Designing a minibinder against pyridoxamine 5'-phosphate oxidase

The chemical problem at this site was one of mixed character. On the pyridoxamine 5'-phosphate oxidase from Amycolatopsis, nonpolar side chains lay among arginines, an aspartate and exposed backbone. A binder had to cover the greasy parts without stranding polar groups away from water.

The target sequence was: MPMSDSLGLETLDREQCLSLLAGAGLGRVVFTSRAMPAIQPARFALHHGAIVVRTPSQSALFAGVLDSVVAFSVDEFAKDLGAGWFVTVVGRAAEVRDPLVTAELETLPLGCWTGRTDSRYLRIPIESVTGRRILGACSNEALSVIDAPDERSGRVCHS

The starting design, a helical minibinder of 65 residues, was: MKELIELYENIDWEDFDKYDDLFDAGYGLSAENMTILNHVMYLASKGRYEEAHKAFDELIRRLQQ

Predicted complex (target, then binder):
């Protein structure tokens, strides 16, 4: 029996979350700037179990999040919401300073190859990760808790 | 703000270096307007650029009042 709640969402374990992140390339850094939540889109890759993001050397994002705890979030949903998932990573962001590592990161599809003079890399270790998945269309019983007819309990019993 | 309007007028949603500029230009917005900017950013982080642009239109209209 899946670990789904009555809303049809399945809780993902760490390995499932990492697998989904490995197959994605676009997400968002979530942080706080002067008591306001902020979201910034970012292309990313996994590198040695951490999120890595390229940023311009004069980036306000980089200056604002260095050595701070941030979240990194990724999601993919079908338009009909019959399938989809979201994953959130939380970790303390740090600059990648090892030039051998930055040279390796410059080969990843994180943006244009520009060398080191105008690019820096932010690393977000996956200190915690959570994720949820919508059951597919053939699992419509998992949606019985939303404003469905009175027979919603009968649909759950079929599983 | 004039800088935010210039970014709007010249927006290239695929230029990910410009999102840093967009965040910086939005610094100091009211909580309500910052919420709208964050919605624009969320849509952009999904590649939903047409929707992001429409939300940005609304933010610009609010700022020009």

The structures were all models, so every effect on binding described here should be taken as a prediction rather than a measurement. At each step, a script edited the baseline, meaning the best design so far.

1. With p.Glu14Arg/p.Tyr19Phe/p.Tyr42Met, the binder scored far below the starting design. No reliable pose emerged. In the baseline, loop residue Glu14 had no steady contact, Tyr19 in helix 2 lay against target Gln40 and Pro41, and Tyr42 in helix 3 rested on target Arg28 while hydrogen-bonding to target Asp75. Losing the ring at 42 may have mattered, but the charge reversal and the missing hydroxyl at 19 could not be excluded.

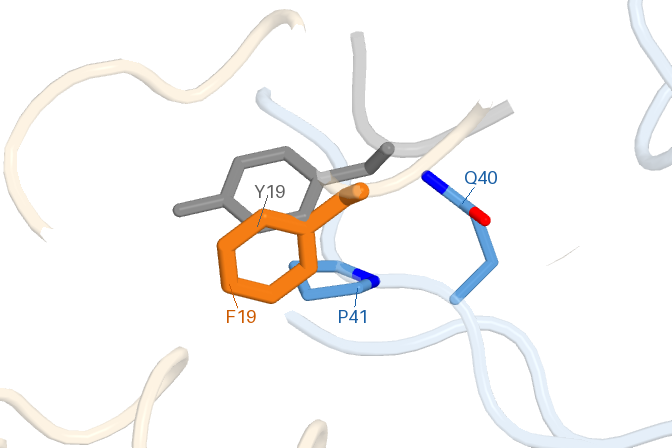
The p.Tyr19Phe edit beside target Gln40 and Pro41, with the old side chain gray, the new one orange and target residues blue. Only one of the repeated predictions is pictured each time, with dashes for its possible hydrogen bonds; the description keeps to bonds found in a majority of the models.

2. The calculation favored p.Tyr19Met/p.Asp24Glu/p.Gly47Pro, which became the baseline. Met19 kept the contact with target Pro41 but gave up target Gln40. In helix 2, the longer Glu24 settled against target Ala60, and in the loop after helix 3, Pro47 met target Leu26; their predecessors had only grazed those partners. Added nonpolar contact plausibly helped, though no edit was isolated. The gain came despite the loss of binder Tyr42's hydrogen bond to target Asp75.

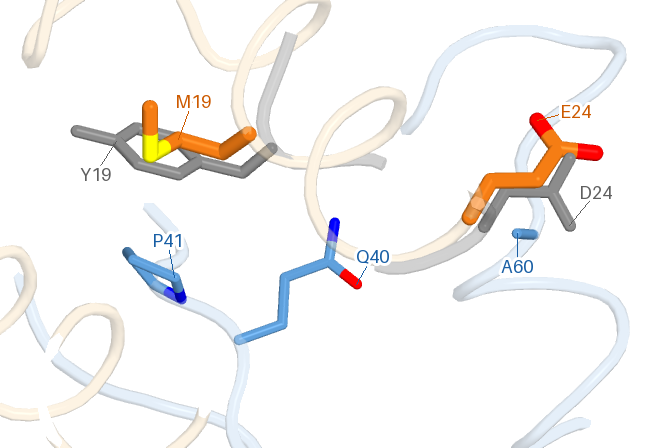
The p.Tyr19Met and p.Asp24Glu edits with target Gln40, Pro41 and Ala60.

3. Next came p.Met19Val/p.Asn38Leu/p.Ser45Glu, predicted to bind much worse. The model could not place this binder with confidence. In helix 3, Asn38 had hydrogen-bonded to the backbone of target Pro37, which leucine's side chain could not do. Ser45 had hydrogen-bonded to target Arg28 beside target Pro41, where glutamate offered an attractive charge but perhaps too much bulk. Valine also shortened the reach of position 19, so blame remained unassigned.

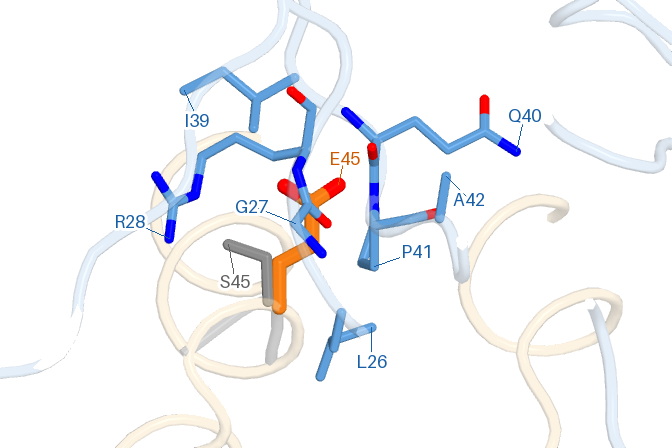
The p.Ser45Glu edit, overlaid on the earlier design's pose, near target Arg28, Ile39 and Pro41.

4. Predicted affinity was higher with p.Tyr27Leu/p.Tyr42Phe, and both edits were carried forward. Leu27, in the loop after helix 2, took over the contact with target Arg34, while Phe42 stayed against target Arg28. Arginine's hydrocarbon stem and flat guanidinium can both accept nonpolar neighbors. However, these partners were unchanged and binder Met41 lost contact with target Gln40, so the contacts did not explain the gain.

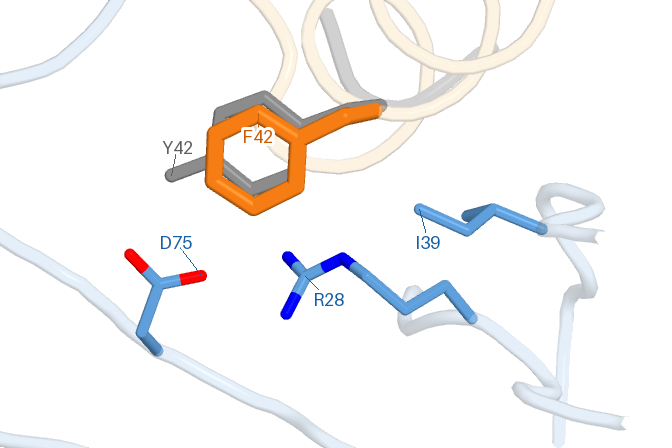
The p.Tyr42Phe edit among target Arg28, Ile39 and Asp75.

5. The pair p.Leu29Met/p.Lys46Tyr was strongly disfavored by the calculation. Lys46, at the end of helix 3, had formed a salt bridge with target Asp75, whereas loop residue Leu29 had only brushed target Met36. Removing the positive charge was an obvious suspect, but without a dependable pose, an effect of Met29 on the loop remained possible.

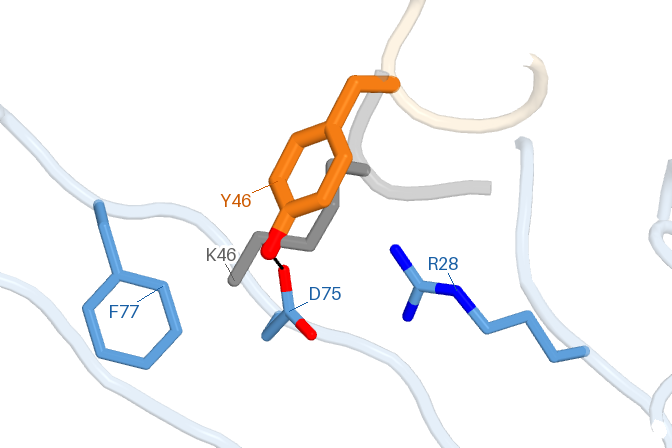
The p.Lys46Tyr edit near target Arg28, Asp75 and Phe77.

6. The edits p.Phe16Leu/p.Glu50Ser were predicted to stabilize the complex and entered the baseline. At the start of helix 2, Leu16 retained phenylalanine's contacts with target Pro41, Ala42 and Arg43, and exchanged target Leu26 for Trp113. Binder Asp21 also gained a salt bridge with target Arg116. The smaller side chain may have let the helix settle differently. Position 50, in helix 4, had no steady contact before or after, though an indirect contribution was possible.

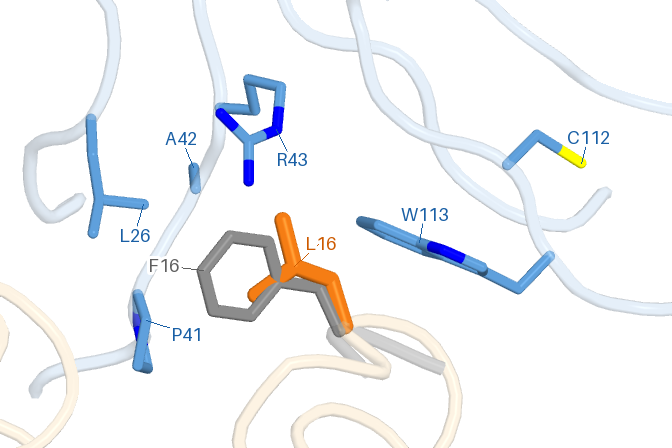
The p.Phe16Leu edit amid target Leu26, Pro41, Ala42, Arg43 and Trp113.

7. For p.Asp17Tyr/p.Phe23Trp, predicted affinity was much lower. Both positions lay in helix 2. Tyr17 kept aspartate's contact with target Arg116 and added target Pro56 and Trp113, but removed a negative charge from an arginine-rich area. Trp23 still met target Phe31, Ala38 and Ala60 but lost target Ser33. Either the missing charge or a poorly fitting indole could have outweighed the extra packing.

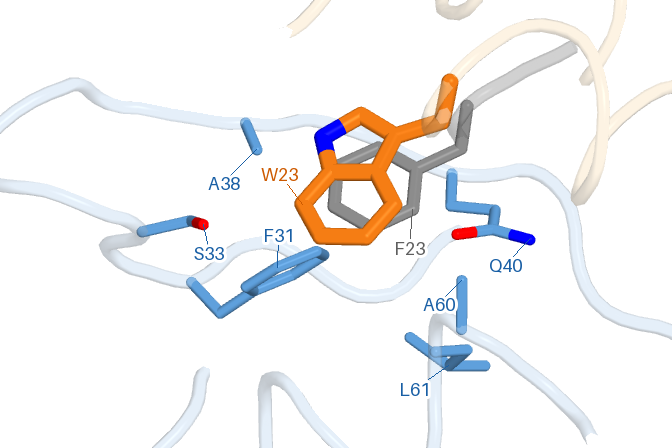
The p.Phe23Trp edit with target Phe31, Ser33, Ala38 and Ala60.

8. The single edit p.Asp20His was predicted to bind better and was kept. In helix 2, Asp20 had hydrogen-bonded to target Gln40 and Ser59 and to the backbone of target Ala60 and Leu61. His20 retained only the Ser59 bond, but its ring lay against target Gln40, Thr55, Pro56, Ser59 and Leu61. Elsewhere, binder Met19 gained a backbone hydrogen bond to target Gln40, binder Met34 reached target Ala38, and binder Leu16 left target Ala42. The imidazole probably filled this recess better and cost less to strip of water than a carboxylate.

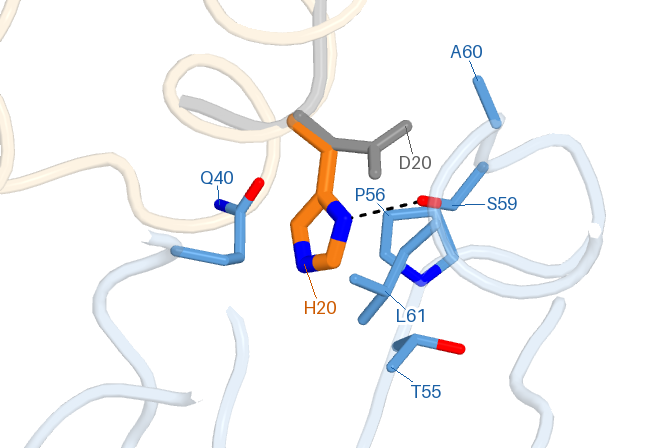
The p.Asp20His edit among target Gln40, Thr55, Pro56, Ser59 and Leu61.

9. The variant p.Glu24Asp/p.Leu29Lys scored well below the new baseline. Asp24 stayed against target Ala60 and added a hydrogen bond to its backbone, while Lys29, like leucine, scarcely reached target Met36. Binder His20 switched its hydrogen bond from target Ser59 to Gln40, binder Phe23 traded target Leu61 for Gln40, and binder Asp17 left target Pro56. This suggested a shift of helix 2, which either edit might have caused.

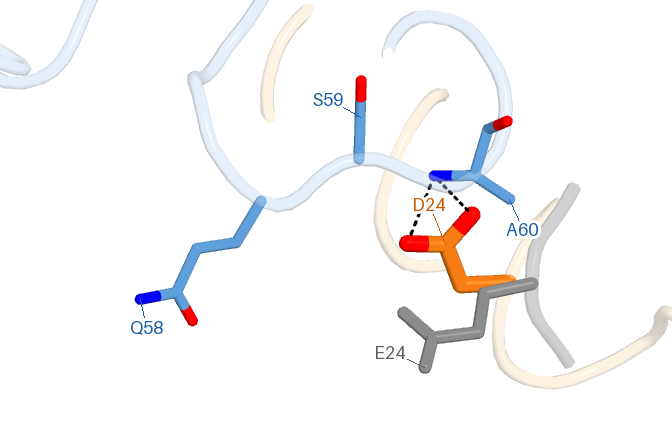
The p.Glu24Asp edit beside target Gln58, Ser59 and Ala60.

10. Restoring tyrosine with p.Phe42Tyr left predicted affinity essentially unchanged, and the baseline kept phenylalanine. The ring remained on target Arg28, the hydroxyl regained its hydrogen bond to target Asp75, and binder Leu16 again touched target Ala42. The bond perhaps only repaid the cost of displacing water. This also hinted that Leu27 had supplied the gain in step 4, although the background had since changed.

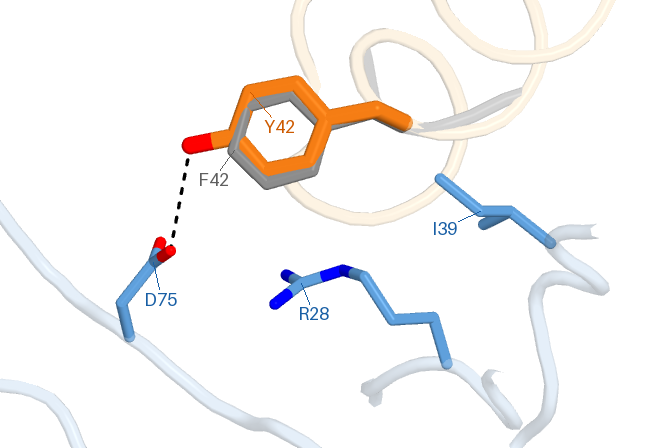
The p.Phe42Tyr edit with target Arg28, Ile39 and Asp75.

11. The combination p.Glu24Ile/p.Leu27Asn was predicted to destabilize the complex substantially. Ile24 still touched target Ala60, but the polar Asn27 made only glancing contact with target Arg34, and binder His20 lost its packing against target Gln40 and Thr55. Position 27 may have needed a larger nonpolar surface, as both tyrosine and leucine provided. Alternatively, the branched isoleucine may have disturbed helix 2.

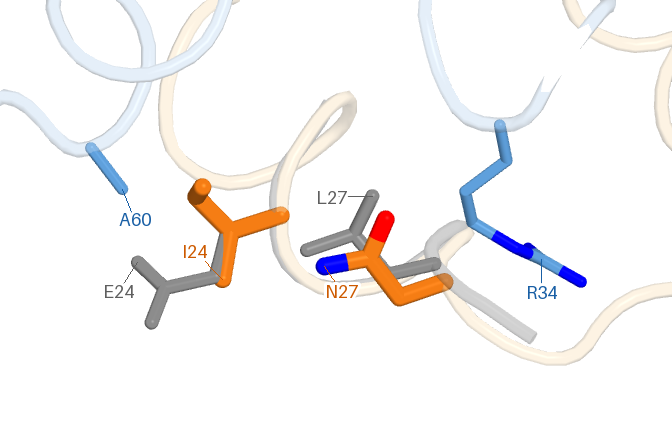
The p.Glu24Ile and p.Leu27Asn edits near target Ala60 and Arg34, with the old binder overlaid on the new pose.

12. On its own, p.Asn38Arg was predicted to bind far worse. No credible pose was found. Asn38 had hydrogen-bonded to the backbone of target Pro37 and Ile39 while nestling against target Ala38 and Ile39. A short amide can both donate and accept hydrogen bonds along an exposed strand. Arginine, much longer and only a donor, probably could not reproduce that fit.

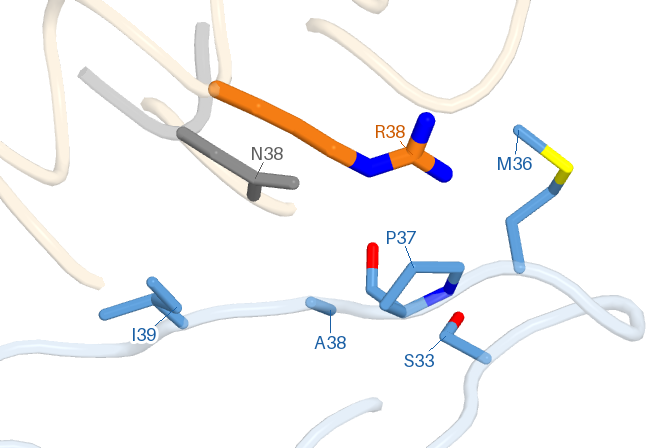
The p.Asn38Arg edit beside target Met36, Pro37, Ala38 and Ile39.

13. The calculation heavily disfavored p.Asn38Phe/p.Ser45Ala. Again the binder's placement was uncertain. Phenylalanine had no polar group for the target backbone, and alanine lacked the hydroxyl that had bonded to target Arg28. Every replacement at 38 had now fared badly, consistent with a need for the amide. The case for Ser45 was weaker, since it had only been edited alongside Asn38.

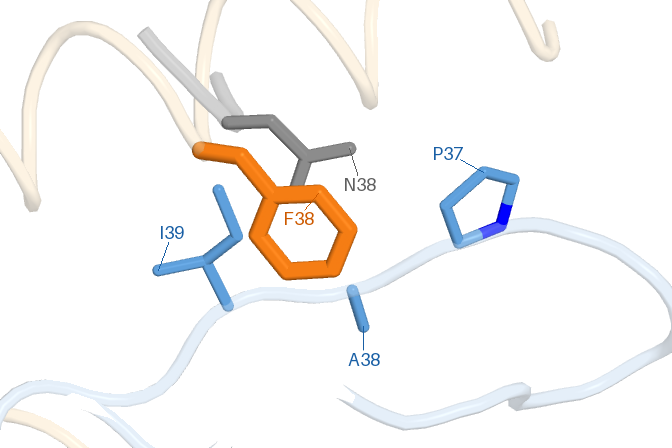
The p.Asn38Phe edit, overlaid on the earlier design's pose, by target Pro37, Ala38 and Ile39.

14. With p.His20Arg/p.Phe23Tyr, predicted affinity fell far below the baseline's. There was no trustworthy pose to inspect. Arginine replaced the compact ring beside target Ser59 and brought positive charge toward target Arg116. Tyrosine added a hydroxyl where Phe23 had sat in a largely nonpolar pocket of target Phe31, Ser33, Ala38, Ala60 and Leu61. Either could have been costly.

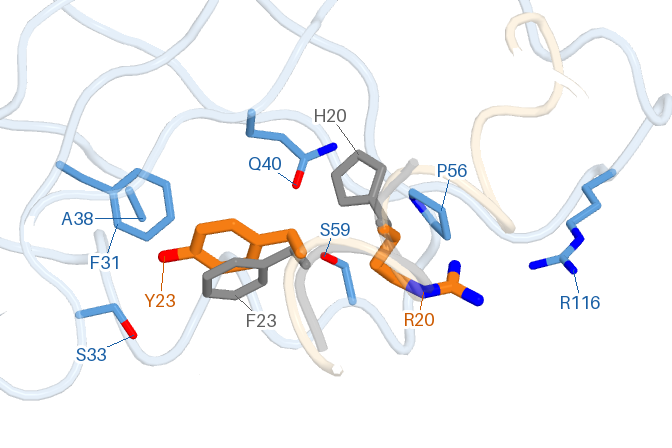
The p.His20Arg and p.Phe23Tyr edits, overlaid on the earlier design's pose, among target Phe31, Ser33, Ala38, Ser59 and Arg116.

15. The lone edit p.Phe42His scored far below the baseline. The modeled binding mode became unreliable. Phenylalanine and tyrosine had served about equally against target Arg28, so the position appeared to need more than just an aromatic ring. The smaller, more polar imidazole was probably a poorer cover for the guanidinium than a six-membered carbon ring.

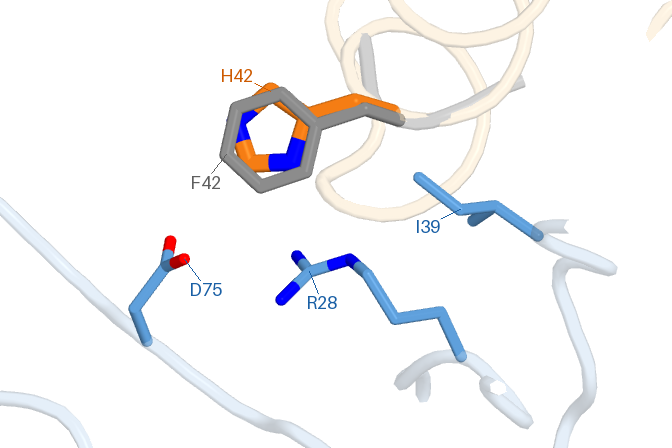
The p.Phe42His edit near target Arg28, Ile39 and Asp75.

16. Combining p.Gly28Ala/p.Phe42Tyr was predicted to destabilize the complex markedly. Tyrosine alone had been neutral in step 10, which pointed to Ala28. Like glycine, this loop residue only skimmed target Arg34, and Tyr42 stayed on target Arg28. Yet binder Asp17 lost target Pro56, while binder Met19 and His20 lost their backbone hydrogen bond and packing, respectively, with target Gln40. Glycine may have allowed a turn that positioned helix 2.

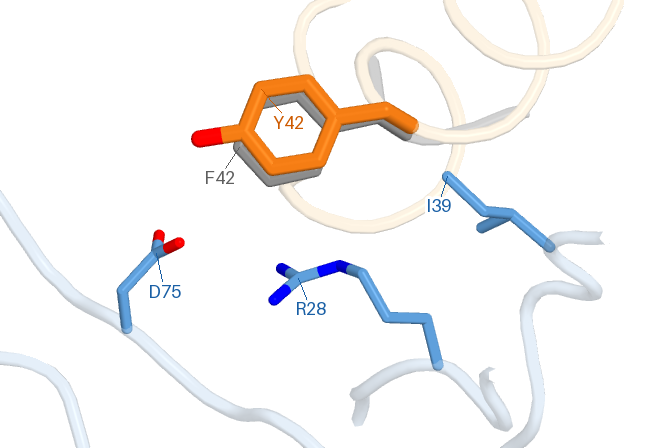
The p.Phe42Tyr edit alongside target Arg28, Ile39 and Asp75.

17. The loop edits p.Asp15Pro/p.Leu27Met/p.Ser30Ala were predicted to bind much worse. They yielded no convincing pose. Asp15 had touched target Thr114, Leu27 had rested on target Arg34, and Ser30 had lain at the fringe of target Met36. Aspartate and serine often cap helices, so their removal might have unsettled the binder itself, but the contacts did not identify a cause.

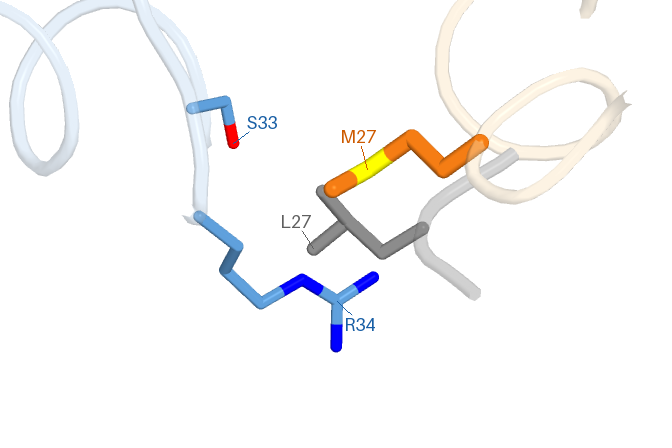
The p.Leu27Met edit beside target Ser33 and Arg34.

The best design was therefore the one from step 8, carrying p.Phe16Leu/p.Tyr19Met/p.Asp20His/p.Asp24Glu/p.Tyr27Leu/p.Tyr42Phe/p.Gly47Pro/p.Glu50Ser. It was predicted to bind far better than the start, with a confidently modeled interface.

Its sequence was: MKELIELYENIDWEDLDKMHDLFEAGLGLSAENMTILNHVMFLASKPRYSEAHKAFDELIRRLQQ

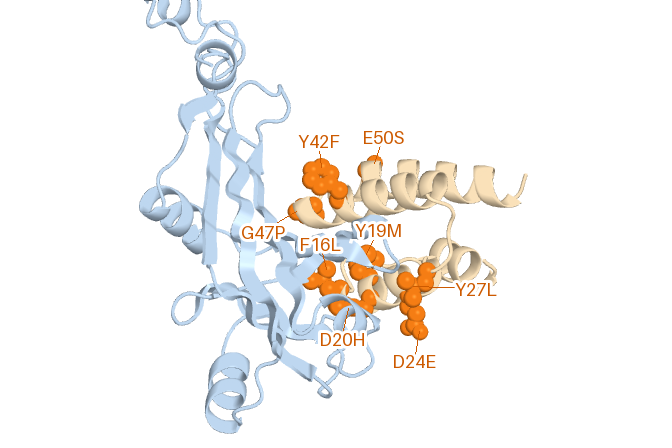
The whole final complex, with the target pale blue, the binder pale orange and side chains that differ from the start as orange spheres.

What, then, did this target want? The predictions favored a binder that gripped it with helices 2 and 3. The clearest preferences came from single edits: histidine over aspartate at binder position 20, near target Pro56 and Ser59; asparagine at 38, bonding to the backbone of target Pro37 and Ile39; and phenylalanine or tyrosine at 42, against target Arg28.

With less certain individual credit, they favored nonpolar binder side chains: Leu16 by target Leu26 and Arg43, Met19 on target Pro41, Phe23 in the pocket by target Phe31, Leu27 on target Arg34 and Pro47 on target Leu26. Binder Met34 and Met41 also packed along the target strand but were never varied. The favored design placed Glu24 against target Ala60 and matched the target's charges, with binder Asp17 facing Arg54 and Arg116, binder Ser45 bonding to Arg28, and binder Lys46 pairing with Asp75.

The predictions argued against arginine at binder position 38, histidine at 42 and replacing the binder's Gly28. More tentatively, they disfavored enlarging Phe23, putting arginine at 20 or removing the charges at 17 and 46. Fit appeared to matter more than extra hydrogen bonds, which did not by themselves raise predicted affinity.